# Shaping a nanobody against Fgd5

A phenylalanine on a helix of mouse Fgd5 (FYVE, RhoGEF and PH domain-containing protein 5) marks the site considered here, a mostly helical surface that mixes hydrophobic and charged side chains. The binder is a 123-residue nanobody. All structures and outcomes below are computed predictions, and none has been measured in an experiment.

Target sequence: RALVIAQELLSSEKAYVQMLQHLSLDFHGAVLRALENVEQEGREPLAQEELRQGLRELPAICDLHQGILESLEQRLGDCGEGQPQVADIFLAREQEFEHHAAHILQFDRYLGLLAESCLLSPRLATTVREFEQSSQGGGQSMKHRMLRVVQRLFQYQVLLTDYLNNLCPDSAEYDNTQSALTLISKVTDRANES

Starting nanobody: QLQLVETGGGLVKPGGSLRLSCVVSGFTFSRYWMAWVRQAPGKELEWVSTISSGGSYTYYEDSVKGRFTISTDNAKNTLYLQMSSLKPEDTAVYYCARESIYDRTLDEYFDHWGQGTQVTVSS

Numbering runs sequentially along each chain, not by an antibody scheme. The phenylalanine is the target's F154, initially met by the binder's W33 and Y57. Each trial alters the baseline, the best design so far, in its binding loops (CDR1, CDR2 and CDR3).

## The loops along the central helix

### Trial 1

Problem: The changes are T to S at position 50 in CDR2 and S to G at position 100 in CDR3. T50 rests on target L147, while S100 grazes target R148 and Q155. Would I regret ordering this variant?

Solution: No, predicted binding improves, and both changes enter the baseline. S50 only brushes target H144, while the G100 backbone hydrogen-bonds to target Q155. Binder Y32 and S52 now meet target V158 and F154, respectively. Smaller residues may let the loops settle differently, though neither change is tested alone.

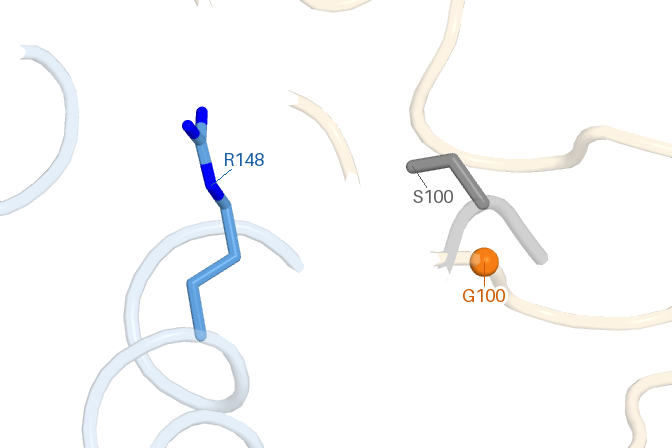
S to G at position 100 near target R148, with the old residue gray, the new one orange and the target blue. The close-ups each come from a single predicted structure, whose polar contacts are dashed; the text counts only contacts that most of the models share.

### Trial 2

Problem: Take W to F at position 33 in CDR1, with G to S at position 100 and L to F at position 106 in CDR3. W33 covers target V150, Q151 and F154, G100 bonds to target Q155, and L106 touches target Q140. Assess whether affinity is likely to rise or fall.

Solution: It is likely to fall, so the baseline stays. F33 keeps target Q151 and F154 but loses V150, S100 lacks the backbone bond, and F106 reaches target M19 and R148. The smaller ring at position 33 may cover the helix less well, but the blame cannot be apportioned.

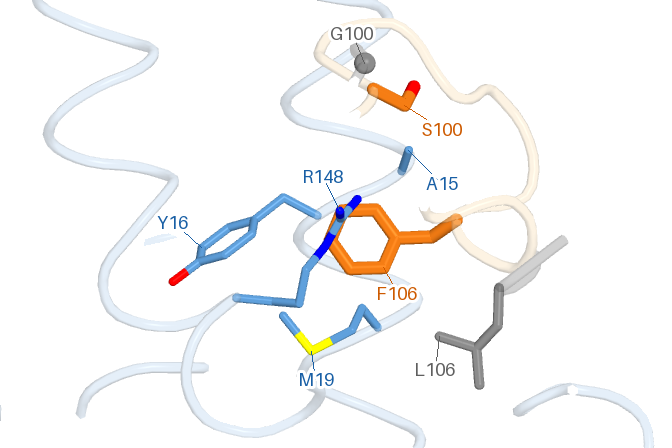
L to F at position 106 and G to S at position 100 near target A15, Y16, M19 and R148, with the old binder laid onto the new pose.

### Trial 3

Problem: Combine G to S at position 100 with Y to F at position 102. G100 bonds to target Q155, and Y102 skims target S12. Could you tell me whether this loses or gains affinity?

Solution: Neither is predicted, and the changes are not kept. S100 retains the backbone bond this time. F102 meets target L159, but binder I101 loses its contact there, so the gains and losses may cancel.

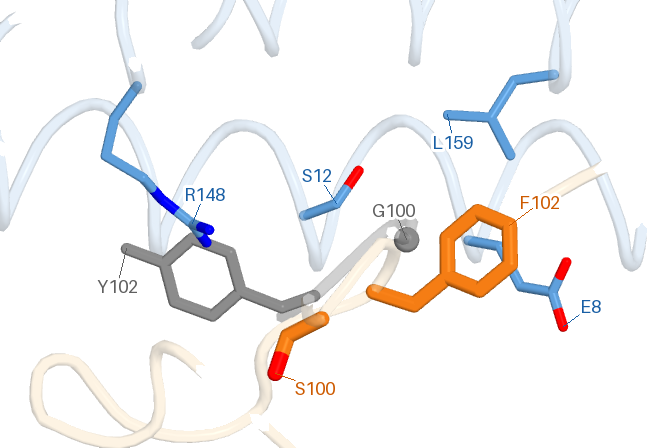
Y to F at position 102 and G to S at position 100, with target E8, S12, R148 and L159.

### Trial 4

Problem: The only change is W to I at position 33, where the tryptophan lies across target V150, Q151 and F154. Where does this variant stand relative to the baseline?

Solution: Far behind in predicted binding, so W33 stays. The variant cannot be placed reliably on the target, leaving no new contacts to interpret. A short, branched side chain probably cannot replace the broad, flat indole ring.

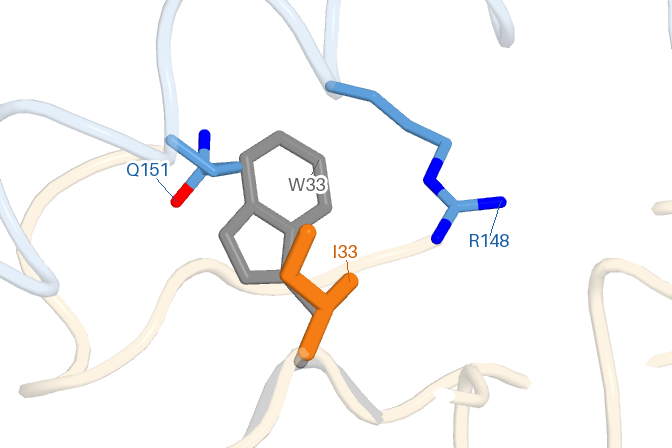
W to I at position 33 near target R148 and Q151, with the old binder superimposed on the new pose.

## CDR3 and the patch at target V158 and L159

### Trial 5

Problem: Pair G to S at position 100 with I to F at position 101. G100 bonds to target Q155, and I101 leans on target V158 and L159. True or false: this makes a weaker binder.

Solution: False, it is predicted to be stronger, and both changes are carried forward. S100 just grazes target R148. F101 spans target Q155, V158 and L159, and its backbone hydrogen-bonds to Q155. The larger ring plausibly covers this partly hydrophobic patch better, although this trial does not isolate it.

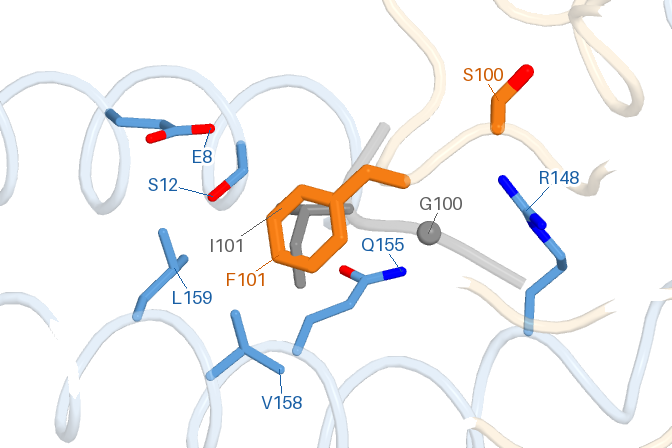
I to F at position 101 and G to S at position 100, with target R148, Q155, V158 and L159.

### Trial 6

Problem: Try Y to H at position 57 in CDR2 and F to I at position 101. Y57 lies against target F154 and N192 and hydrogen-bonds to D189, while F101 covers target Q155, V158 and L159. Is affinity expected to increase?

Solution: No, a decrease is expected, and the baseline holds. H57 makes only glancing contact with target A191 and N192. I101 keeps target Q155 and V158 but loses L159 and the backbone bond. Reduced coverage at either position could be responsible.

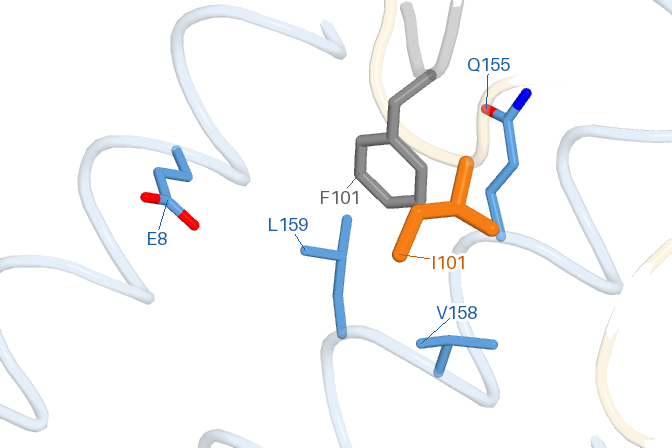
F to I at position 101, with target E8, Q155, V158 and L159.

### Trial 7

Problem: Consider F to L at position 101 alone, replacing the ring over target Q155, V158 and L159. Is this an order I would regret?

Solution: Probably, since predicted binding worsens, and F101 stays. L101 preserves the backbone bond to target Q155 but loses the side-chain packing. A new salt bridge from binder R104 to target E8 does not compensate. This isolated change suggests that the ring's size and shape matter beyond simple hydrophobicity.

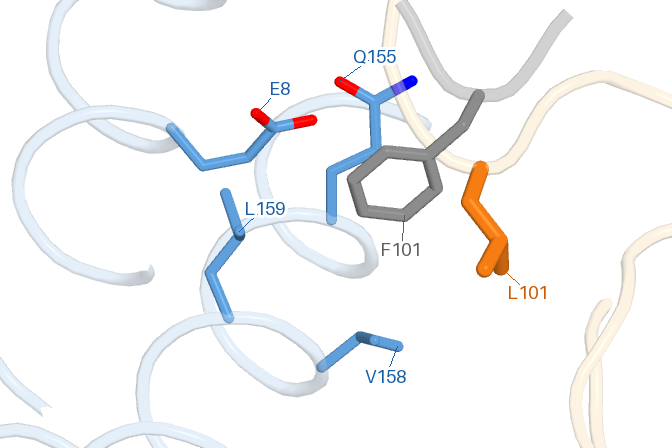
F to L at position 101, with target E8, Q155, V158 and L159.

### Trial 8

Problem: F to I at position 101 comes with D to P at position 107. F101 covers target Q155, V158 and L159, while D107 skims the target from S135 to G138. Assess whether a gain or loss of affinity is likely.

Solution: A large loss is predicted, and neither change is kept. The binder shifts on the target. I101 still reaches the same patch, but P107 has no lasting contact. Proline restricts the backbone and may distort CDR3, although its effect is not separated here.

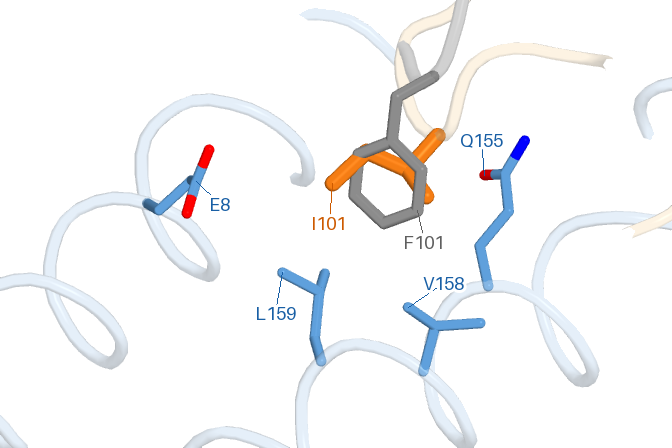
F to I at position 101 beside target E8, Q155, V158 and L159.

### Trial 9

Problem: Take R to K at position 31 in CDR1 and F to I at position 101. R31 forms salt bridges with target E8 and D162 and touches V158, part of the patch under F101. Please tell me whether affinity is gained or lost.

Solution: The variant is predicted to lose affinity and is set aside. K31 keeps target D162 and V158 but loses E8, while I101 rests only on target Q155. Lysine may span acidic groups less readily than arginine, but losing the ring could also explain the result.

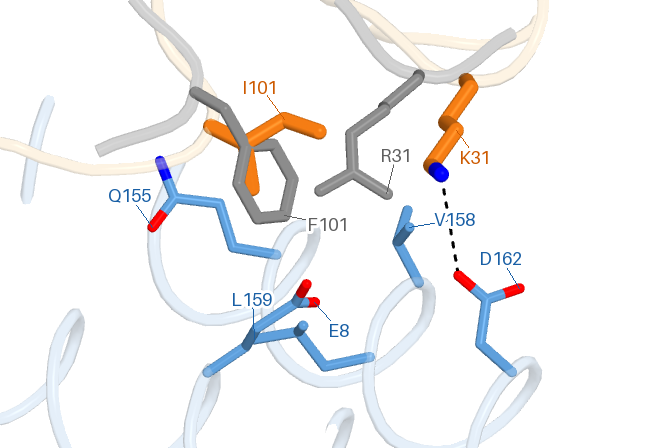
F to I at position 101 and R to K at position 31, with target E8, Q155, V158, L159 and D162.

### Trial 10

Problem: Combine F to I at position 101 with L to F at position 106. F101 sits on target Q155, V158 and L159, and L106 on target M19 and Q136. Where does the variant stand?

Solution: Behind the baseline in modelled binding, so it is dropped. I101 gives up target L159 and the backbone bond, and F106 retains only target M19. A ring at position 106 apparently does not make up for the one removed at position 101.

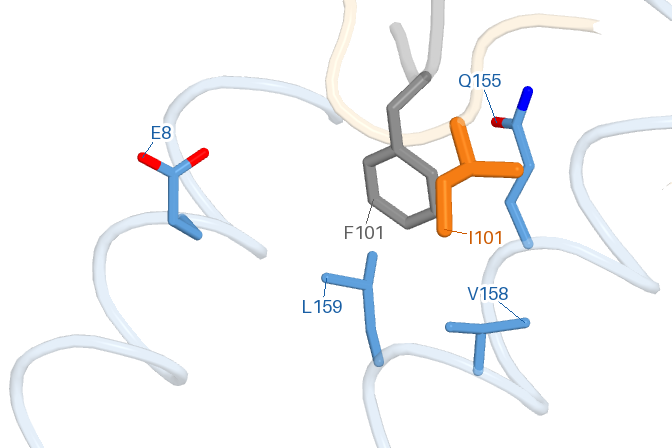
F to I at position 101, shown against target E8, Q155, V158 and L159.

## The surfaces around target F154 and M19

### Trial 11

Problem: CDR2 receives S to P at position 53 and Y to H at position 57. CDR3 receives D to M at position 103 and L to E at position 106. S53 grazes target F154, and Y57 contacts target F154, D189 and N192. D103 forms a salt bridge with target R148, and L106 touches target M19 and Q136. True or false: binding weakens.

Solution: False, predicted binding strengthens, and all four changes join the baseline. P53 presses against target F154 and V158. H57 meets target F154 and A191 and hydrogen-bonds to the T188 backbone. M103 nestles among target Y16, M19, R148 and Q151, while E106 only brushes target Q136.

Flexible, nonpolar methionine may suit this hollow better than a charge does, and proline offers the central helix more hydrophobic surface. No single change can take the credit.

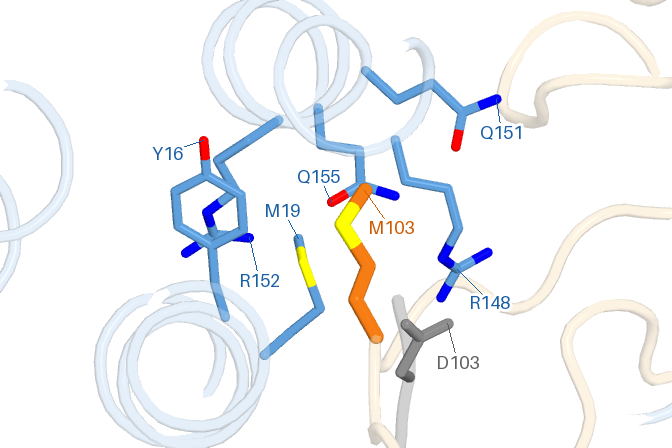
D to M at position 103, with target Y16, M19, R148, Q151, R152 and Q155.

### Trial 12

Problem: The change is M to F at position 103, where methionine contacts target Y16, M19, R148 and Q151. Is an increase in affinity expected?

Solution: No, a decrease is expected, so M103 stays. F103 adds target A15 and Q155 but loses Q151. Meanwhile, binder P53 leaves target V158, and binder H57 leaves target T188 and A191. The rigid ring may be accommodated at the expense of CDR2's fit.

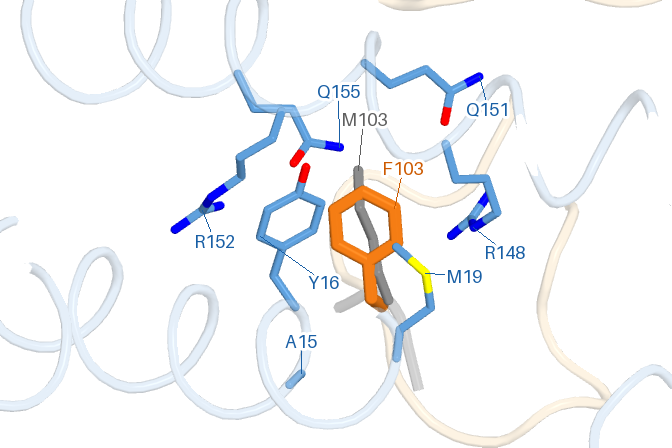
M to F at position 103, with target A15, Y16, M19, R148, Q151 and Q155.

## The outer stretch of CDR3

### Trial 13

Problem: Make D to Y at position 107 and E to D at position 108. Neither old residue touches the target consistently. Would I regret ordering this pair?

Solution: Probably, as computed binding gets worse, and the baseline remains. Y107 finds no stable partner, and D108 hardly reaches target R148. Binder R31 and P53 both lose target V158. The local contacts do not explain the decline, which may reflect altered loop shape.

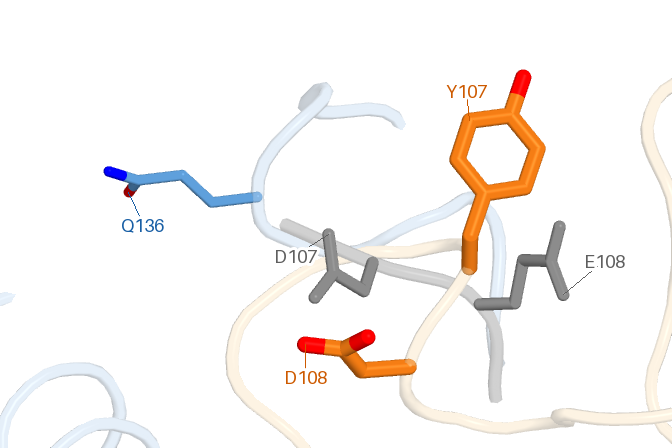
E to D at position 108 and D to Y at position 107, with target Q136.

### Trial 14

Problem: Pair T to S at position 105 with E to D at position 108. T105 rests against target M19 and H22, while E108 has no persistent contact. Assess the likely effect on affinity.

Solution: A loss is predicted, and neither change is adopted. Neither new residue holds a target contact, and binder H57 loses target F154 and T188. Threonine's missing methyl group may matter, but so may D108, which also appears in trial 13.

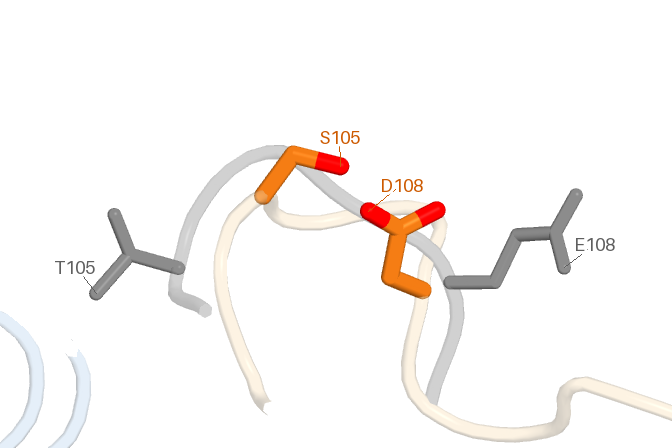
T to S at position 105 and E to D at position 108, with the old binder laid onto the new pose and no target residue near enough to draw.

## What this target wants

The best design comes from trial 11, with predicted binding far better than the start's. It differs from the start by carrying S50, P53, H57, F101, M103 and E106.

Final nanobody: QLQLVETGGGLVKPGGSLRLSCVVSGFTFSRYWMAWVRQAPGKELEWVSSISPGGSHTYYEDSVKGRFTISTDNAKNTLYLQMSSLKPEDTAVYYCARESFYMRTEDEYFDHWGQGTQVTVSS

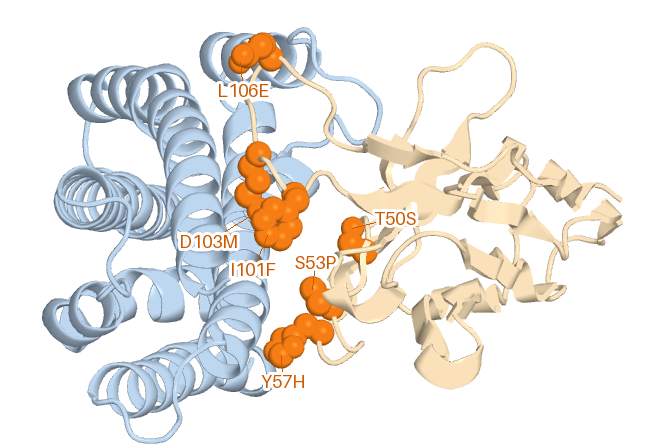
The whole final complex, with the target pale blue, the binder pale orange and side chains that differ from the start as orange spheres.

The predictions most clearly favor broad aromatic side chains along the central helix: tryptophan at position 33 over target Q151 and F154, and phenylalanine at position 101 over target Q155 and L159. At position 103, they prefer flexible methionine to phenylalanine beside target Y16 and M19.

With less certainty, because the changes came in groups, they favor proline at position 53 together with histidine at position 57 around target F154, arginine at position 31 facing target D162, and threonine at position 105 against target M19 and H22. The binder's framework adds contacts that no trial changes directly, with W47 against target K143 and H144, and salt bridges from D62 to target K143 and from K65 to target D108.

The predictions argue against smaller aliphatic replacements at positions 33 and 101. They also suggest caution with proline or tyrosine at position 107 and aspartate at position 108, where residues that scarcely touch the target may still shape the loop.